Client: The target is a fungal BolA-like protein: MFAQLRQIARTSVPRASAQKLFYSTESMNAGEKLLFNKLKEQFTPSSLHVHDISGGCGSMYAIEIVSKNFEGLSLVKQHRLVTEFLAEDIKQMHGIQLKTSAK
The starting binder is a nanobody: QVQLQESGGGLVEAGGSLRLSCLGSGLTSSLNAMGWFRQAPGKEREFVASISWSGGRTNYADSVKGRFTISRDNAKNTVYLQMSSLKPEDTAVYYCAGIYLVGPFVWGQGTQVTVSS

Backbone model:
């Protein structure tokens, strides 16, 4: 029984991407993960960073998002797409630092 | 645009108290909140406390909850941080922050707080 379990665990060692994801999960709190997943689904970004800059309170975030959905839009319009999408979430915050780009 | 000036830092023994002040000038009504951050030597700047402009809602880092109180006086465009039961680990440069709902924060120049054991 234990030898089979050990052999199964050895042959099912997590992929490098799974280990990478596991480290990413340990570096983000619940509020960061929630916002990250929402933005990932909505904007399909090529780069996305979400960081709680309020010590875990969830009152202030820094967000950097790169998405082709922003192509051809002014910076103000890019920010508006994000802030309108996050409108309900932003009501619970004191502030958000937002960086957007198309590339 | 918005300018912030901190005052009230100094040297204090562990267990003591200090009150920091942050005087705002310029378009301070454009801010959504104001707050305090601190930075110890060799460490990243970390959140301490914030207070909303309109609602009086306050937030505190766990490490200062129960010991520090943030407050504001709109007539004087001033935000205060009352610090009590100070510990050596509270030693840092304390920065006042002006917080827009969306946008980069505005920072003061900082005031040194040193807590001796």
């Amino acid at each position: 029984m234990f030898a089979q379990l050990r052999q199964i665990a050895r042959t099912s060692v997590p992929r490098a991407s799974a280990q990478k994801l596991f480290y990413s999960t340990e570096s983000m709190n619940a509020g960061e993960k929630l916002l990250f997943n929402k933005l990932k689904e909505q904007f399909t970004p090529s780069s996305l960073h979400v960081h709680d800059i309020s010590g875990g309170c969830g009152s202030m975030y820094a967000i950097e998002i790169v998405s082709k959905n922003f192509e051809g839009l002014s910076l103000v319009k890019q920010h508006r797409l994000v802030t309108e999408f996050l409108a309900e979430d932003i009501k619970q915050m004191h502030g958000i630092q937002l960086k957007t780009s198309a590339k | 645009q918005v300018q912030l000036q901190e005052s009230g830092g100094g040297l204090v023994e562990a267990g003591g108290s200090l009150r920091l002040s942050c005087l705002g000038s310029g378009l301070t009504s454009s801010l959504n909140a104001m707050g305090w951050f601190r930075q110890a030597p060799g460490k990243e700047r970390e959140f301490v406390a914030s207070i909303s402009w309109s609602g009086g809602r306050t937030n505190y880092a766990d490490s200062v909850k129960g010991r520090f109180t943030i407050s504001r006086d709109n007539a004087k465009n001033t935000v205060y941080l009352q610090m009590s039961s100070l510990k050596p680990e509270d030693t840092a440069v304390y920065y006042c922050a002006g917080i827009y709902l969306v946008g980069p924060f505005v920072w003061g120049q900082g005031t040194q707080v040193t807590v001796s054991s």
Where do they meet?

Consultant: The site spans the target's strand residues M60 and G95 to L98, helix residues T83, I90 and Q92, and loop residues including I53 to G55, C57, S59 and H94. Numbering is sequential along each chain, with no antibody scheme. All structures and binding effects here are computed, not measured.

Client: The first step is G103Y in CDR3, where the glycine forms a backbone hydrogen bond with target I96. Would that make a poorer binder than the baseline, our best design so far?

Consultant: Yes, a far poorer one is predicted, with no reliable binding pose. A tyrosine probably cannot fit where the backbones pair so closely.

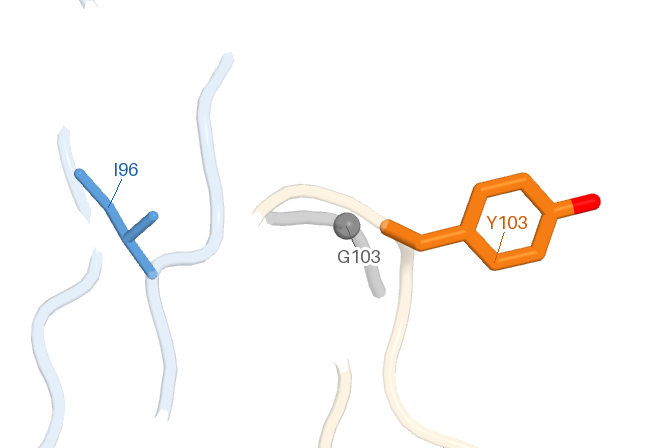
G103Y overlaid on the earlier pose near target I96, with old side chains gray, new ones orange and target residues blue. Here and below, any dashes link polar atoms that lie close in one sampled model; the discussion ignores those that don't recur across predictions.

Client: Y100, in CDR3, only grazes target H94, G95 and I96. True or false: Y100R alters binding very little.

Consultant: True, as modelled. Arginine grazes the same residues, so this side chain seems to contribute little. The baseline stays.

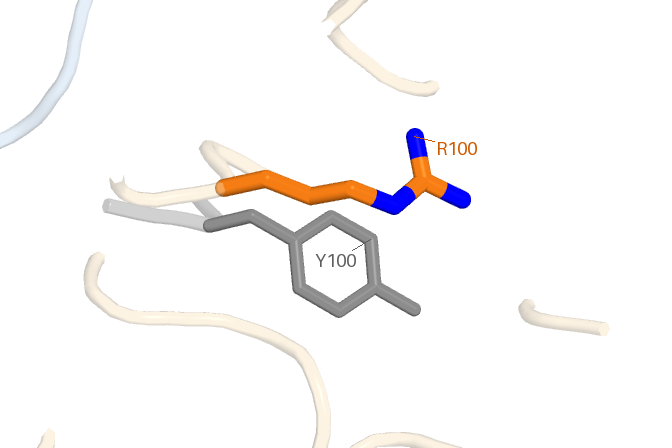
Y100R, with no target residue near enough to draw.

Client: S50, in CDR2, hydrogen-bonds to target H94. If we introduce S50D, should we expect improvement?

Consultant: Yes, a large one is expected, and this becomes the baseline. D50 hydrogen-bonds to target S59 as well as H94, and packs against M60 and H94. Binder R57 also gains contact with target H94, and V102 with target L98. The carboxylate probably reaches two polar partners where the shorter serine reaches one.

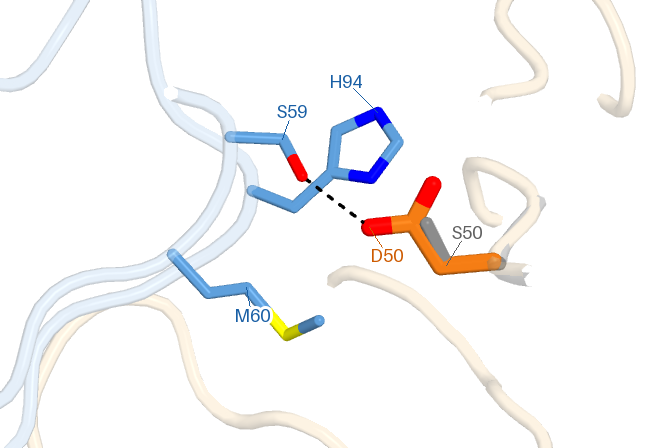
S50D by target S59, M60 and H94, with the old binder overlaid on the new pose.

Client: In CDR3, L101 rests on target I90 and pairs backbones with I96, while F105 lies against target I53, M60 and Q97. Does L101G with F105P make a better binder?

Consultant: No, the prediction is far worse, with no dependable pose. Glycine removes a hydrophobic side chain and proline constrains the backbone, so either could unsettle the loop.

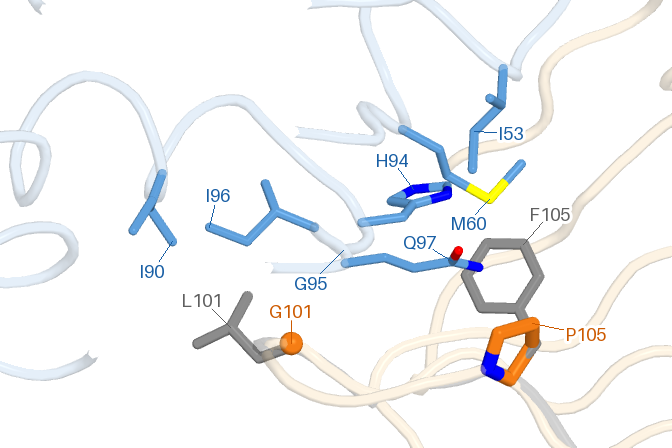
L101G and F105P overlaid on the earlier pose near target I53, M60, I90, I96 and Q97.

Client: Also in CDR3, I99 touches target M60 and H94, and V102 touches target T83, I96 and L98. What is the net effect of I99V with V102W?

Consultant: A large predicted loss, and the pose is uncertain. Tryptophan may crowd the target or the shorter valine may leave a gap; this step cannot separate them.

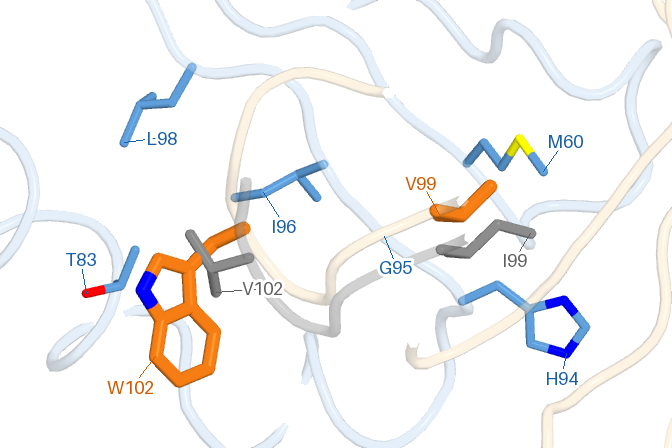
I99V and V102W near target M60, T83, H94, I96 and L98.

Client: Suppose Y100R is added now that D50 is present, with Y100 still skimming target H94 to I96. Would binding be poorer?

Consultant: No, it is predicted to be about as good as before. R100 stays peripheral, and binder V102 loses contact with target L98 at no evident cost. The change is not kept.

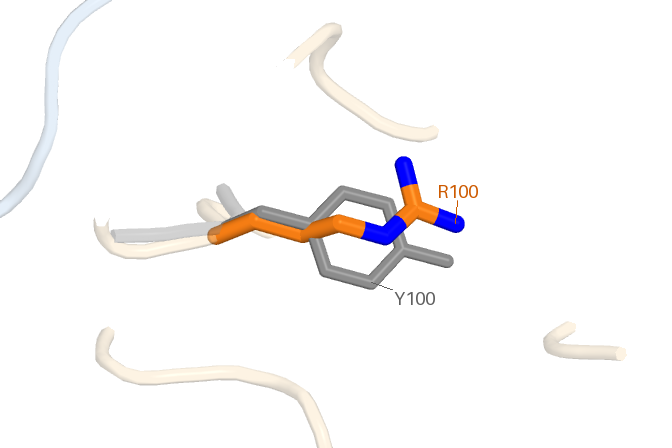
Y100R, with no target residue within drawing range.

Client: S52, in CDR2, sits against target H94, and Y100 remains at the fringe. True or false: S52A with Y100N makes little difference.

Consultant: False; computed binding deteriorates. Both new residues keep the old contacts, while binder V102 loses target L98. That loss also occurs in the previous, neutral step, so the contacts don't explain the decline.

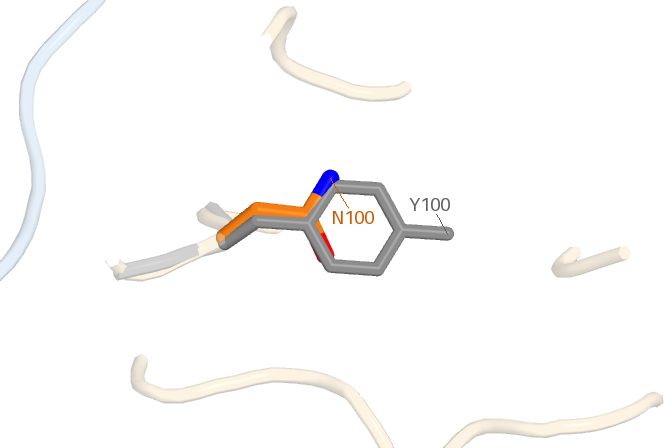
Y100N, with no target residue close enough to show.

Client: N32, in CDR1, hydrogen-bonds to the backbone of target H94, and R57, in CDR2, leans on that histidine. Should we expect improvement from N32R with R57I?

Consultant: No, expect a decline. R32 bonds to the backbone of target M93 and H94 and packs against H94, but I57 hardly reaches it. The loss at binder position 57 may outweigh the gains, or the long R32 may carry its own cost.

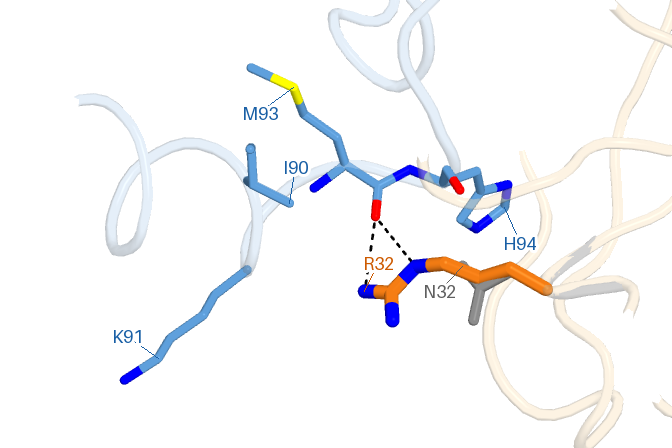
N32R near target I90, K91, M93 and H94.

Client: Does Y100R with F105I make a better binder? Y100 has little contact, while F105 covers target I53, M60 and Q97.

Consultant: Yes, by the prediction, and both enter the baseline. R100 remains marginal, and binder V102 loses target L98. I105 gives up target I53 and M60 but packs against Q97 and adds a backbone hydrogen bond to it. Since Y100R alone is neutral, F105I is the likely source, perhaps because a smaller side chain lets the backbone approach.

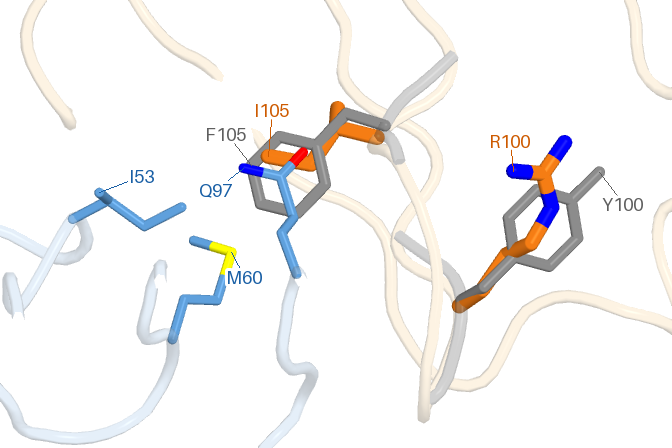
F105I and Y100R, with target I53, M60 and Q97.

Client: N32 bonds to target H94's backbone, and N59, in CDR2, touches target C57. What is the net effect of N32I with N59F?

Consultant: A large loss in predicted binding. F59 spreads over target C57, G58, S59 and H94, but I32 only packs against H94. Among other shifts, binder R57 gains a bond to target K91's backbone, I105 loses its bond to target Q97, and V102 leaves target T83. The extra packing apparently cannot make up for what is lost.

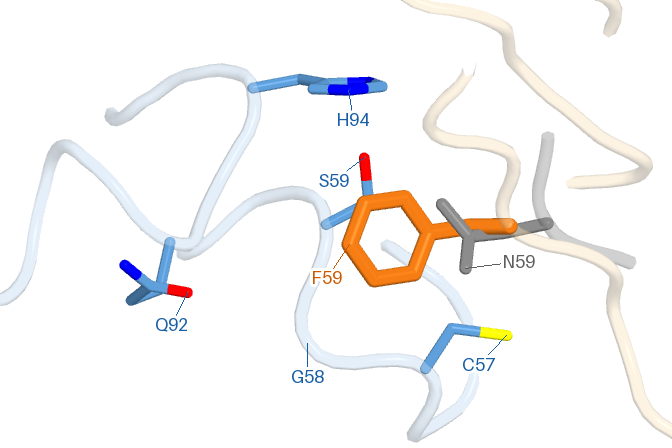
N59F near target C57, G58, S59, Q92 and H94.

Client: V102 contacts target T83 and I96, and I105 holds target Q97. Suppose we make V102P with I105T. Is the binder poorer?

Consultant: Yes, far poorer in the prediction, with no trustworthy pose. Proline may distort the stretch that pairs with the target's strand, and threonine offers less nonpolar surface.

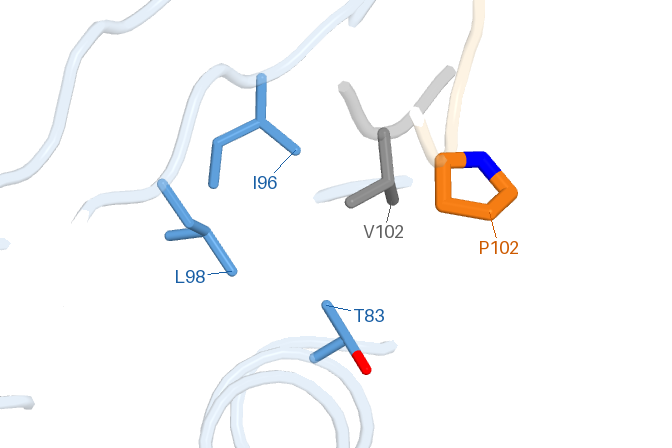
V102P overlaid on the earlier pose near target T83, I96 and L98.

Client: In CDR2, S52 touches target H94, and W53 has no consistent contact. True or false: S52N with W53R alters binding very little.

Consultant: False; predicted binding improves, and both join the baseline. N52 still touches target H94, R53 makes no lasting contact, and binder R57 moves off H94, bonding to target Q92's backbone in this design. The contacts offer no clear explanation, and neither change can be credited alone.

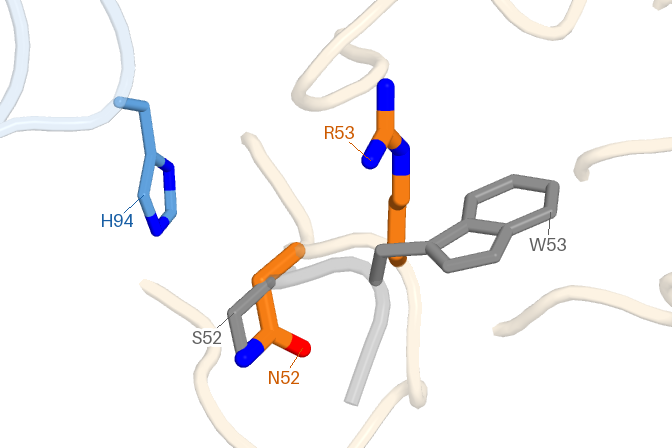
S52N and W53R, with target H94.

Client: N32 bonds to target H94's backbone, and D50 to target S59 and H94. If we introduce N32E with D50T, should we expect improvement?

Consultant: No, expect a steep decline. E32 scarcely meets target H94. T50 keeps the bond to H94 and contact with target M60, but, like serine, has no bond to S59. Either lost hydrogen bond could matter.

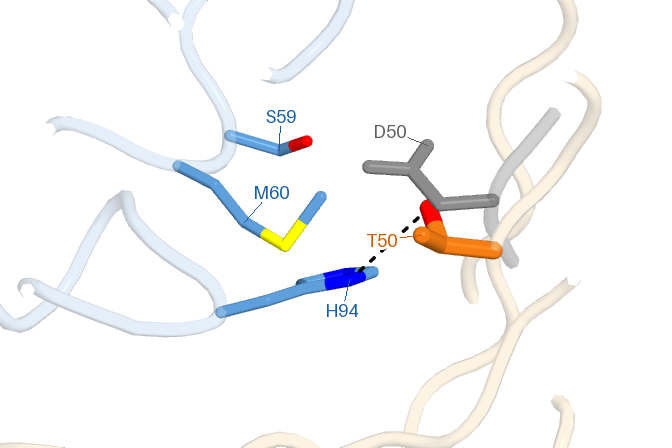
D50T near target S59, M60 and H94.

Client: R57 bonds to target Q92's backbone, and I99 sits against target M60 and H94. Does R57H with I99F make a better binder?

Consultant: No, a much worse one is predicted. H57 loses the bond and only brushes target H94. F99 keeps its partners and binder I105 gains target M60, but framework residues F37 and F47 both lose that methionine. The added ring may crowd them out, though R57H could also contribute.

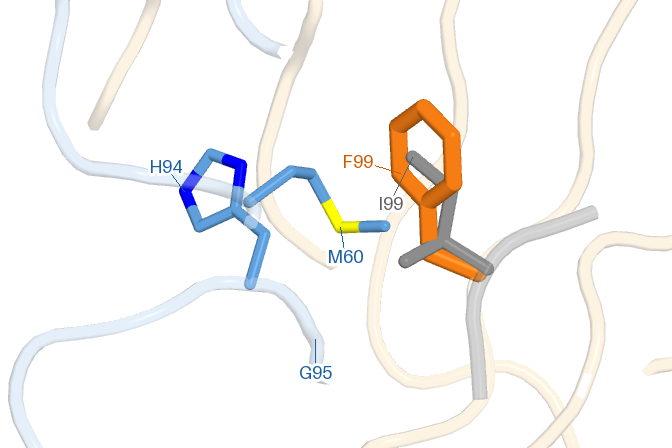
I99F near target M60, H94 and G95.

Client: N52 touches target H94, and P104, in CDR3, grazes target Q97. What is the net effect of N52Q with P104N?

Consultant: A large computed loss. Both keep their contacts, and binder F47 loses target G55, which hardly explains the size. Proline may help shape CDR3, or glutamine may be too long.

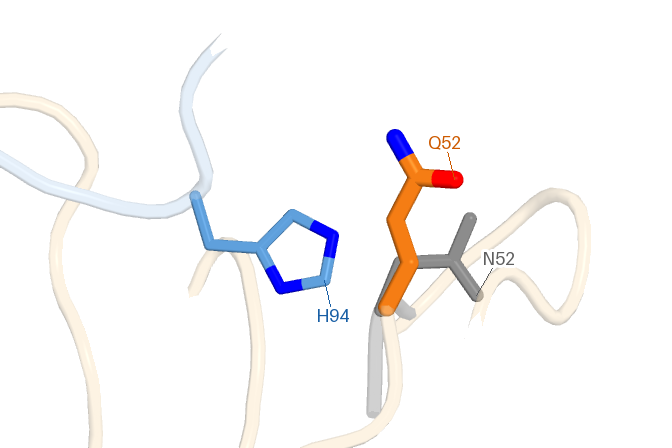
N52Q beside target H94.

Client: Suppose we make R57F with L101F, where R57 bonds to target Q92's backbone and L101 meets target I90 and I96. Is the binder poorer?

Consultant: Yes, much poorer, as modelled. F57 trades the hydrogen bond for packing against target H94, while F101 keeps leucine's contacts. The missing bond or the extra bulk could be responsible.

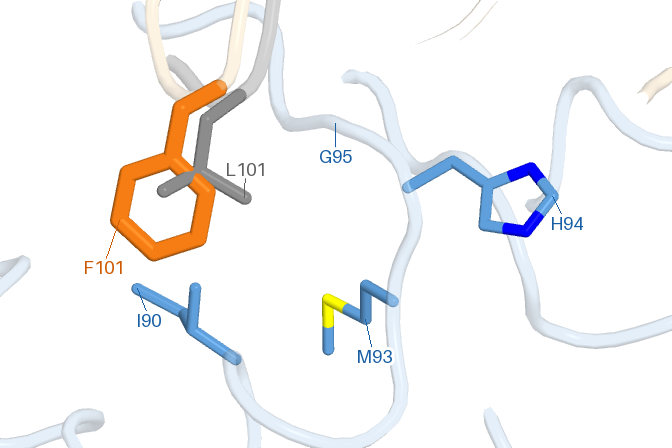
L101F near target I90, M93, H94 and G95.

Client: Which design comes out best overall?

Consultant: The one carrying S50D, S52N, W53R, Y100R and F105I. It is predicted to bind far better than the start, with a confidently modelled interface.
Its sequence is: QVQLQESGGGLVEAGGSLRLSCLGSGLTSSLNAMGWFRQAPGKEREFVADINRSGGRTNYADSVKGRFTISRDNAKNTVYLQMSSLKPEDTAVYYCAGIRLVGPIVWGQGTQVTVSS

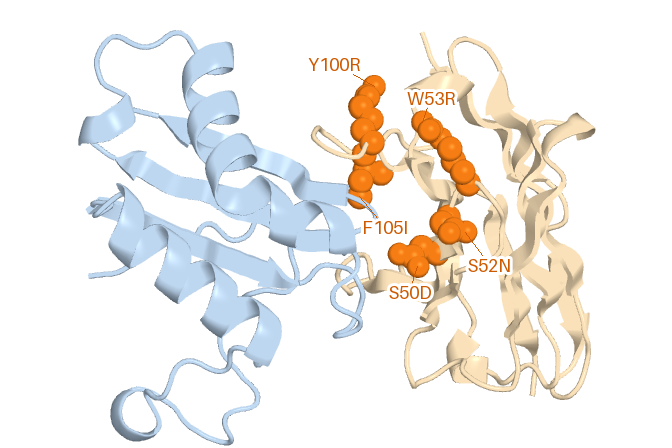
The final complex, with the target pale blue, the binder pale orange and side chains that differ from the start as orange spheres.

Client: So what does this target want from a binder?

Consultant: The predictions favor polar partners around target H94, above all aspartate at binder position 50, which also reaches target S59. The best design adds N52 against H94, and N32 and R57 bonding to the target's backbone. They also favor a CDR3 that pairs with target I96 through L101 and G103, with medium-sized aliphatic side chains: I99 beside framework F37 and F47 on target M60, L101 on target I90, V102 on target T83 and I96, and I105 on target Q97.

Binder position 100 accepts tyrosine or arginine. Avoid bulk at 103, and be wary of aromatics at 99, 101 and 102, new prolines in CDR3, and replacing N32, D50 or R57, although those warnings rest on paired changes.